# Redesigning a nanobody against a Gordonia DUF4333 protein

The target was a DUF4333 domain-containing protein from Gordonia.

Target sequence: MRARIAGGIAAAAVVFAGLTGCSVEASVGGKSVSKSELETKAKAALQPQVNVTFDEFRCQGGLELKTGKTQQCAIQFNNQWQIVNVTATDDDGKFNVKTVPGIVPQPEWAK

Starting nanobody, numbered sequentially along the chain: DVQLQASGGGSVQAGGSLRLSCVASQNIDDFFFMGWYRQVPGSQRERVALILDFGTNYAGSVEGRFTISRDNAKNSIYLQMNNLKPEDSAVYYCRAFNGGDYWGQGTQVTVSS

Folding the sequences together gives this model.
Amino acid sequence: MRARIAGGIAAAAVVFAGLTGCSVEASVGGKSVSKSELETKAKAALQPQVNVTFDEFRCQGGLELKTGKTQQCAIQFNNQWQIVNVTATDDDGKFNVKTVPGIVPQPEWAK
Amino acid sequence: DVQLQASGGGSVQAGGSLRLSCVASQNIDDFFFMGWYRQVPGSQRERVALILDFGTNYAGSVEGRFTISRDNAKNSIYLQMNNLKPEDSAVYYCRAFNGGDYWGQGTQVTVSS
Repeated sequence: MRARIAGGIAAAAVVFAGLTGCSVEASVGGKSVSKSELETKAKAALQPQVNVTFDEFRCQGGLELKTGKTQQCAIQFNNQWQIVNVTATDDDGKFNVKTVPGIVPQPEWAK
Repeated sequence: DVQLQASGGGSVQAGGSLRLSCVASQNIDDFFFMGWYRQVPGSQRERVALILDFGTNYAGSVEGRFTISRDNAKNSIYLQMNNLKPEDSAVYYCRAFNGGDYWGQGTQVTVSS
């Protein structure tokens, strides 16, 4: 679904609530998200911002929710892969995404 | 903090052209995308064009008439608007996004028949 992006106040905050009952790796006392949760939340935050559906959005691992922590992810579109770095900007689930210039082969961790 | 300065709006007759510019206060390589949006009073702001590393994206109503481009050395994006129609009249806003969401002030485009 392609949605018009209204002028937003928000950094694209990814709020990682409700891991109850679905995650065996999640630590409630240590704020972090698993690989699969990061992939889902980051894709959901980014996909409506662009007028295309990503073929894949994969991450090498999870992300500690502490300012400055970074995880390497990759987007597939039109059979091409591009690395993006996801960096936590707080401990509540906000993050920034920055592209790494260049098209790359499919990462080993994305197969 | 990121600041975006949009300029180049004005009045033009139908069929004419305008070029909008947006200068960012920081390196535009830091953004996932930048783009142009427009708004008429009483309506929601609508996407006009986006530019990302893997391509450009246009609203159907402007495709073929508008071209978005960027110049990383000048920290700028542009919107070349050709064959303008009265329905293109709006306030045009520049946007940059990287998880943070930044908007410039608008620049008015008015197209008279």

Every structure and effect here comes from a prediction model and its assessment of the interface, not from measurement.

Trial 1. Two substitutions in the nanobody's CDR3, Phe97 to Asn and Gly99 to Phe, were computed to be unfavorable. Phe97 had rested against target Gln49, while Gly99 had grazed target Phe95, Asn96 and Val97. The variant could not be placed reliably on the target. Losing one ring or crowding in another could have been responsible, and the starting sequence remained the working design.

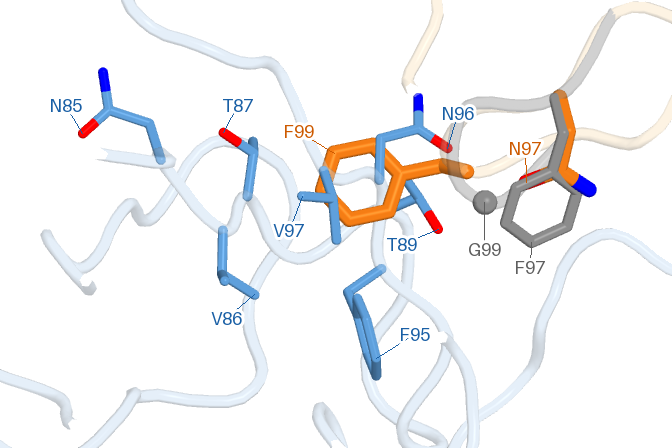
Phe97 to Asn and Gly99 to Phe on the earlier pose, with old side chains gray, new ones orange, and target residues including Phe95, Asn96 and Val97 blue. These views use one predicted model apiece and draw its polar contacts as dashes; a bond that most other predictions lack is treated as absent in the text.

Trial 2. Predicted affinity fell with Phe33 to Lys in CDR1 and Asp53 to Gln in CDR2. Phe33 had covered target Gln49 and Val50, and Asp53 had hydrogen bonded to target Gln82 and Thr99. A charged lysine is a poor partner for valine, but without a dependable model of the complex, neither substitution could be singled out. Both were dropped.

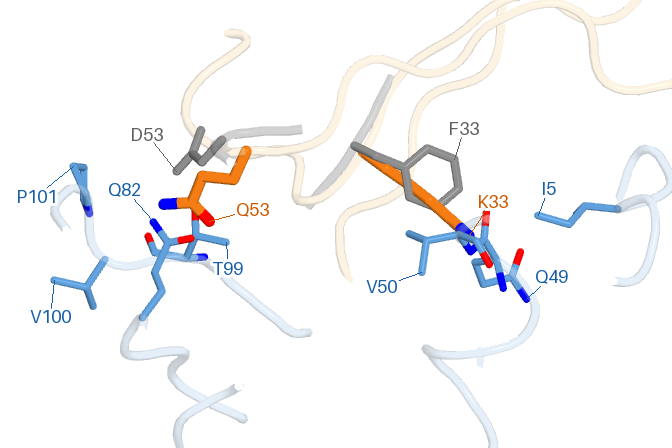
Phe33 to Lys and Asp53 to Gln, overlaid on the earlier pose near target Gln49, Val50, Gln82 and Thr99.

Trial 3. Phe33 to Tyr, paired with Arg95 to Ser in CDR3, was predicted to be deleterious. Both original residues had met target Gln49, the ring through packing and the arginine through a hydrogen bond. Serine was probably too short to replace that bond, and tyrosine may have brought a hydroxyl near nonpolar target Val50. The binding mode became uncertain, and the pair was discarded.

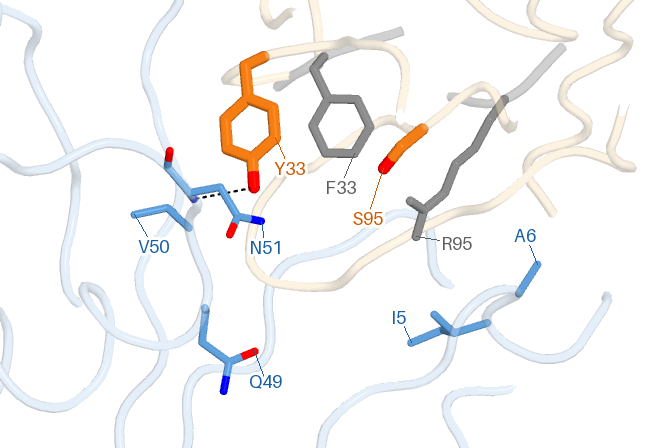
Phe33 to Tyr and Arg95 to Ser beside target Gln49, Val50 and Asn51.

Trial 4. Combining Phe54 to Tyr in CDR2 with Gly99 to Ser lowered predicted affinity. Phe54 had lain against target Phe77, an aromatic neighbor that might not welcome an added hydroxyl, while serine could have restricted a flexible point in CDR3. No trustworthy pose emerged to distinguish these ideas, and the working design stood.

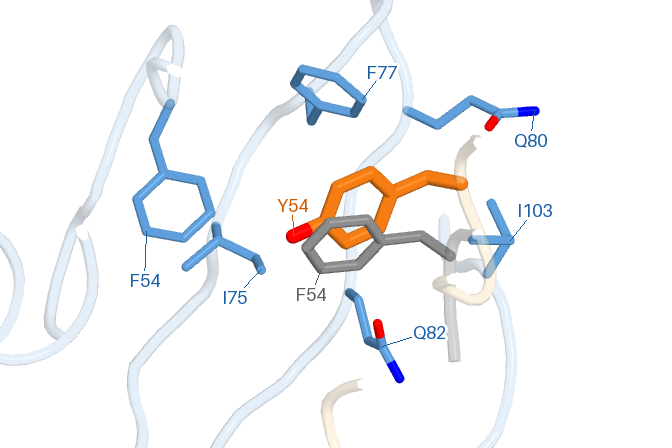
Phe54 to Tyr among target Ile75, Phe77, Gln80, Gln82 and Ile103.

Trial 5. Asp29 to Tyr, Phe54 to Gly, Asn98 to Asp and Asp101 to Arg, spanning all three CDRs, were together computed to be unfavorable. The two original aspartates had made only glancing contacts, whereas Phe54 had met target Phe77 and Asn98 had paired its backbone with that of target Val97. Removing the ring was a plausible cost, though the variant had no reliable pose. The set was not kept.

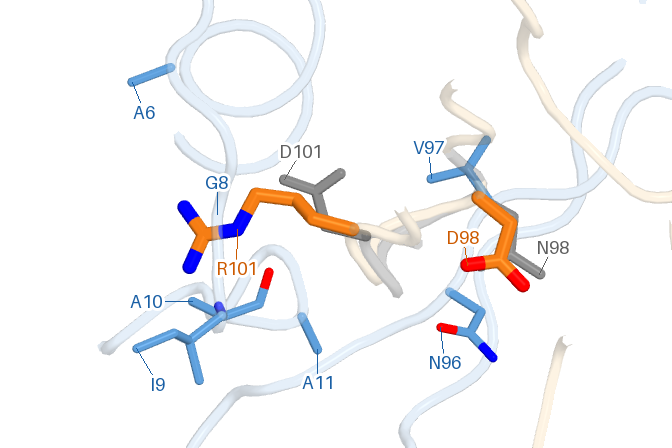
Asn98 to Asp and Asp101 to Arg on the earlier pose, near target Ala6, Ala10, Ala11, Asn96 and Val97.

Trial 6. On its own, Asn98 to Asp was predicted to be neutral. The backbone hydrogen bond to target Val97 survived, and the new carboxylate formed a salt bridge with target Lys98. As the pose shifted, binder Phe54 also reached target Gln80 and Ile103. The extra contacts brought no clear gain, perhaps because pairing charges means giving up their interactions with water. The working design kept Asn98.

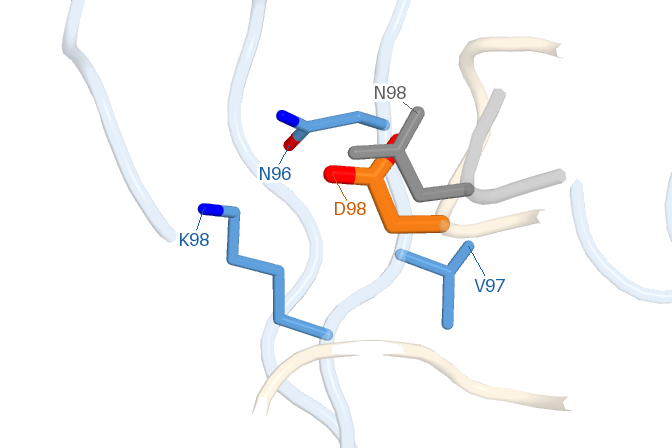
Asn98 to Asp alongside target Asn96, Val97 and Lys98.

Trial 7. Phe31 to Gly in CDR1 was predicted to be deleterious and was set aside. Phe31 had only brushed target Thr99, yet without it the nanobody lacked a well-defined position on the target. Direct contacts did not explain this. The ring may have supported the loop, or glycine may have made it too flexible.

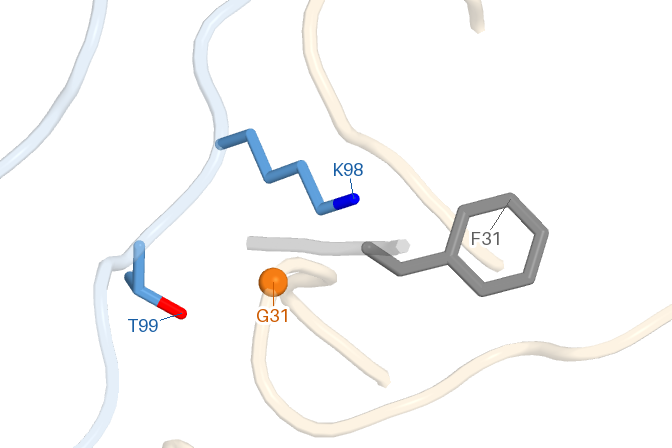
Phe31 to Gly, overlaid on the earlier pose next to target Lys98 and Thr99.

Trial 8. With Asn57 to Val in CDR2, predicted affinity rose sharply. Asparagine had leaned on target Asn51, while valine settled against target Val52, a nonpolar pairing that likely suited this patch better. The nanobody also shifted: its Arg47 and Asp53 gained hydrogen bonds to the target backbone at Val50 and Gly102, respectively. Some contacts disappeared, including the salt bridge from binder Asp30 to target Lys98. Val57 entered the working design.

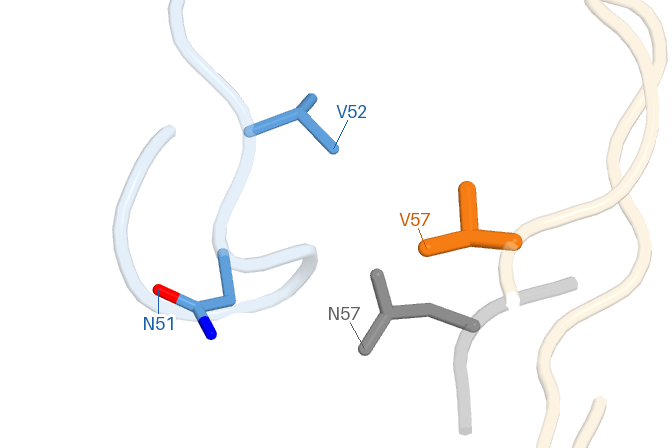
Asn57 to Val beside target Asn51 and Val52.

Trial 9. Two CDR1 substitutions, Asp29 to Asn and Phe32 to Leu, were computed to be strongly unfavorable. Phe32 had nestled among target Leu46, Val50, Gln82 and Thr99, but leucine only skimmed that surface. Asn29 gained contacts with target Thr99 and Pro101, while the shifted pose lost both backbone hydrogen bonds acquired in trial 8. Leucine probably filled the space less well than the ring, although it was not tested alone. Neither was retained.

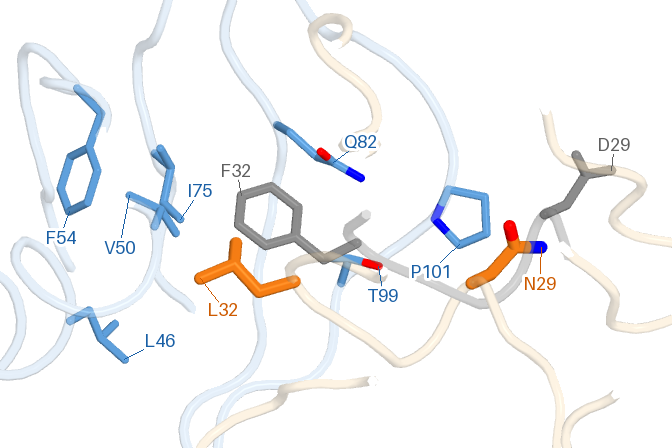
Asp29 to Asn and Phe32 to Leu with target Leu46, Val50, Ile75, Thr99 and Pro101.

Trial 10. Predicted affinity fell steeply with Phe54 to Ile and Val57 to Ile, leaving the working design unchanged. Ile57 still met target Val52, but Ile54 lacked the contacts that phenylalanine had made with target Gln80 and Trp81. The pose moved, giving CDR1 new contacts but costing binder Asn98 its hydrogen bonds to target Thr99. Since both positions stayed nonpolar, shape or size at either one was the likelier problem.

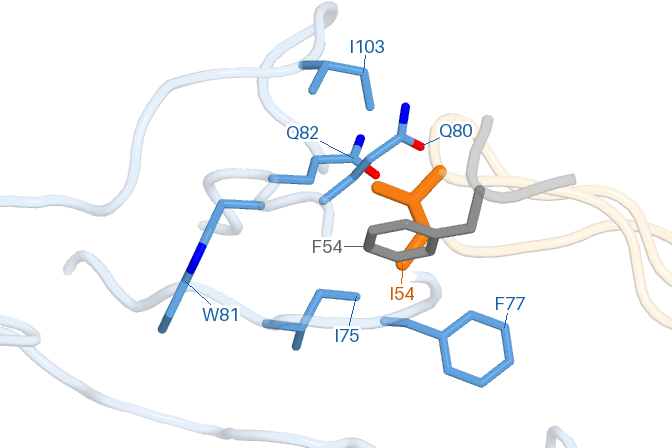
Phe54 to Ile against target Ile75, Phe77, Gln80, Trp81, Gln82 and Ile103.

Trial 11. Phe54 to Leu with Gly99 to Ala was predicted to be beneficial, and both were carried forward. Leu54 preserved the ring's contacts with target Ile75, Phe77, Gln80, Trp81, Gln82 and Ile103, and its backbone hydrogen bonded to target Asn78. Binder Phe32 regained target Ile75, while Ala99 only grazed target Val97. Leucine branches farther from the backbone than isoleucine and may have fitted better, though the gain belonged to the pair.

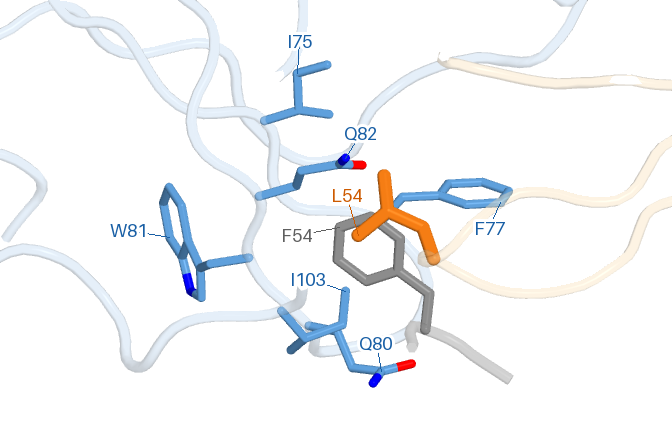
Phe54 to Leu amid target Ile75, Phe77, Gln80, Trp81, Gln82 and Ile103.

Trial 12. Leu50 to Met in CDR2 and Arg95 to Gln were jointly predicted to be highly deleterious. Binder Leu50 had pressed against target Val50, and Arg95 had hydrogen bonded to target Gln49. The shorter, uncharged glutamine may have missed that partner, or flexible methionine may have packed less snugly. No convincing complex was obtained, and the working design kept both original residues.

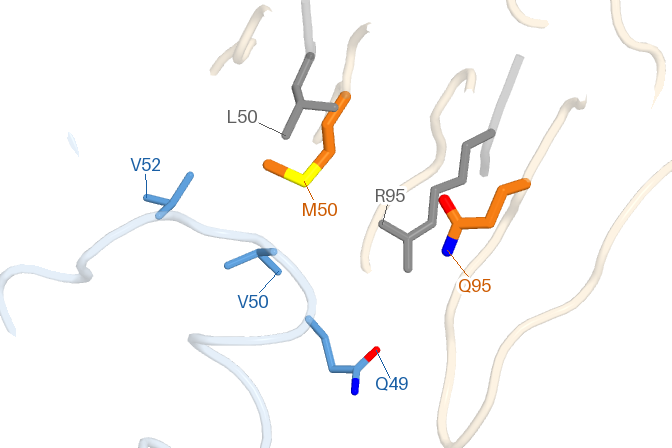
Leu50 to Met and Arg95 to Gln near target Gln49, Val50 and Val52.

Trial 13. The single substitution Val57 to Ser was computed to be very unfavorable. Valine had sat against target Val52, whereas the small, polar serine made only faint contact with target Asn51 and Val52 in a shifted pose. Together with trial 8, this suggested that nonpolar packing mattered here, so Val57 stayed.

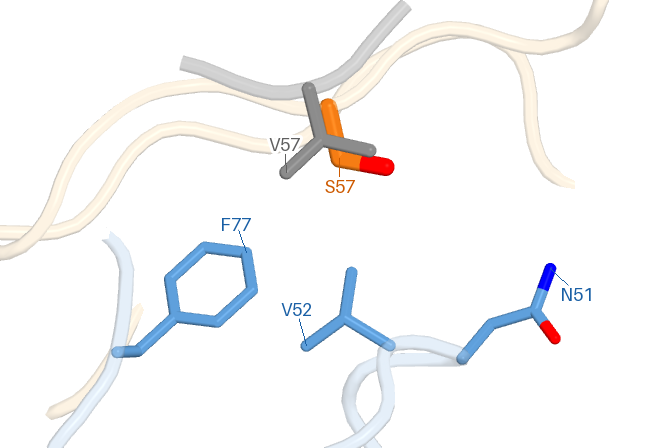
Val57 to Ser with target Asn51, Val52 and Phe77.

Trial 14. Asp29 to Phe, Phe33 to Val, Leu52 to Phe and Ala99 to Gly together raised predicted affinity. In CDR2, Leu52 had hardly reached target Val50, but Phe52 met the ring of target Phe77. Val33 kept target Val50 while releasing Gln49, and Phe29 remained peripheral. The pose shifted, bringing CDR3, with its restored glycine, alongside target Cys22, Ser23 and Val24. The aromatic pairing may have helped, but was not isolated. All four joined the working design.

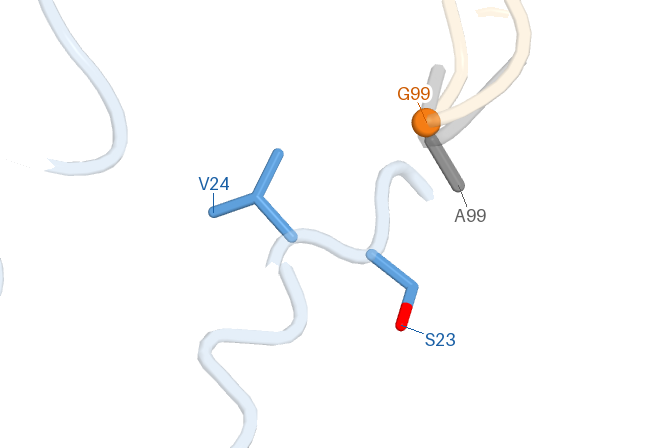
Ala99 to Gly near target Ser23 and Val24, with the previous binder laid onto the new pose.

Trial 15. Leu54 to Met and Phe97 to Tyr were computed to be unfavorable and were not adopted. Met54 kept leucine's neighbors and added target Ile103, but lost a backbone hydrogen bond to target Gln80. Tyr97 stayed on target Gln49 while exchanging Cys22 and Val24 for Leu46 and Val50. The rearrangement also broke the backbone pairing between binder Asn98 and target Ser23, so the losses may have outweighed the new packing.

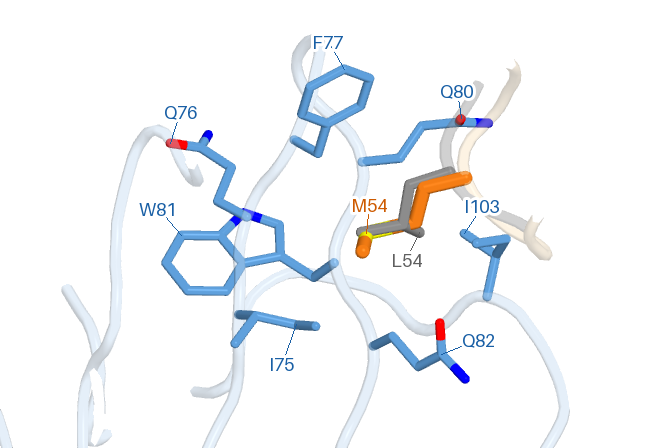
Leu54 to Met among target Ile75, Phe77, Gln80, Trp81, Gln82 and Ile103.

Trial 16. Phe29 to Glu with Asn98 to Asp was computed to be favorable, and this variant became the working design. Position 29 still only brushed target Pro101. Asn98 had contacted target Cys22 and Ser23, but in the shifted pose Asp98 had no consistent partner. The contacts did not account for the gain, and Asn98 to Asp alone had been neutral in an earlier background.

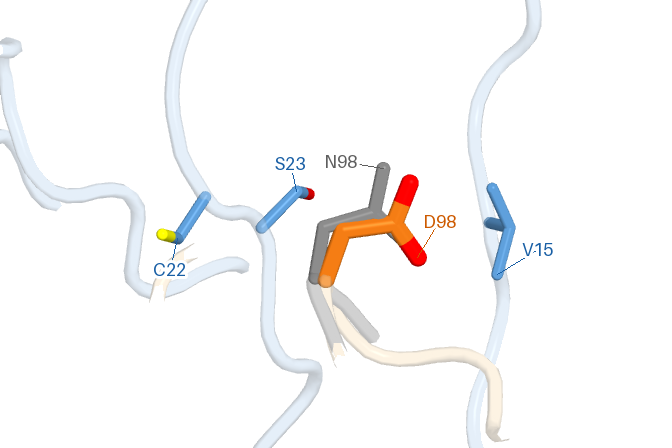
Asn98 to Asp near target Val15, Cys22 and Ser23, with the previous binder laid onto the new pose.

Trial 17. Phe31 to Met and Gly99 to His were predicted to be neutral. Neither residue at position 31 engaged the target steadily. Gly99 had skimmed target Ala13 and Val14, whereas His99 hydrogen bonded to target Asn96, and the altered pose let binder Asp98 form a salt bridge with target Lys98. As in trial 6, extra polar contacts here brought no evident benefit, and the working design was unchanged.

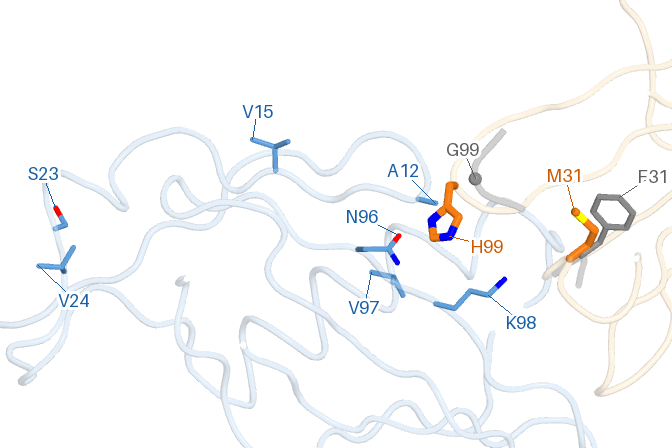
Phe31 to Met and Gly99 to His with target residues including Asn96, Val97 and Lys98.

The best design overall came from trial 16, with a confidently modelled interface and a predicted affinity far above that of the start. It carried Asp29 to Glu, Phe33 to Val, Leu52 to Phe, Phe54 to Leu, Asn57 to Val and Asn98 to Asp.

Final sequence: DVQLQASGGGSVQAGGSLRLSCVASQNIEDFFVMGWYRQVPGSQRERVALIFDLGTVYAGSVEGRFTISRDNAKNSIYLQMNNLKPEDSAVYYCRAFDGGDYWGQGTQVTVSS

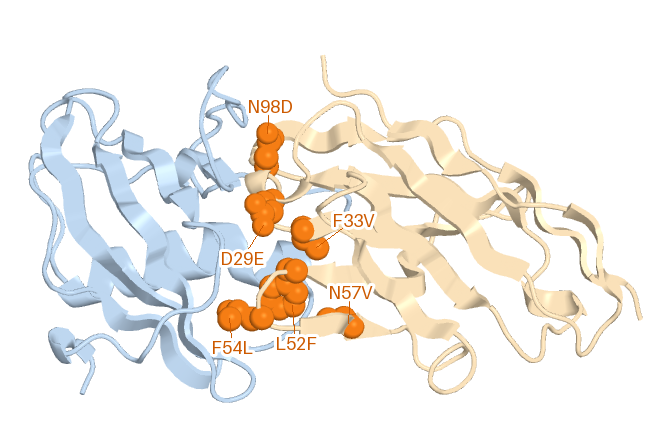
The final complex, with the target pale blue, the nanobody pale orange and side chains that differ from the start as orange spheres.

For this target, the predictions favored well-fitted nonpolar side chains in CDR1 and CDR2. The clearest case was binder Val57 against target Val52, where polar Asn and Ser each did far worse. Evidence from combined substitutions supported Leu54 in the patch around target Ile75, Phe77 and Ile103, an aromatic Phe52 between target Val50 and Phe77, and the full ring of Phe32 against target Leu46, Val50 and Thr99. Binder Val33 and Leu50 added further cover for target Val50.

Around that core, the favored design kept Asp53 hydrogen bonded to target Gln82 and the Gly102 backbone, Arg95 and Phe97 on target Gln49, and framework Arg47 against target Asn51. Every variant that replaced Asp53, Arg95 or Phe97 lost predicted affinity, though always alongside another substitution. With the same caveat, the predictions discouraged Tyr, Gly, Ile or Met at binder position 54 and Ile at 57, so being hydrophobic was no guarantee of fit. They also disfavored glycine at position 31, despite that position's slight contact, and gave little reward for added polar contacts with target Asn96 and Lys98.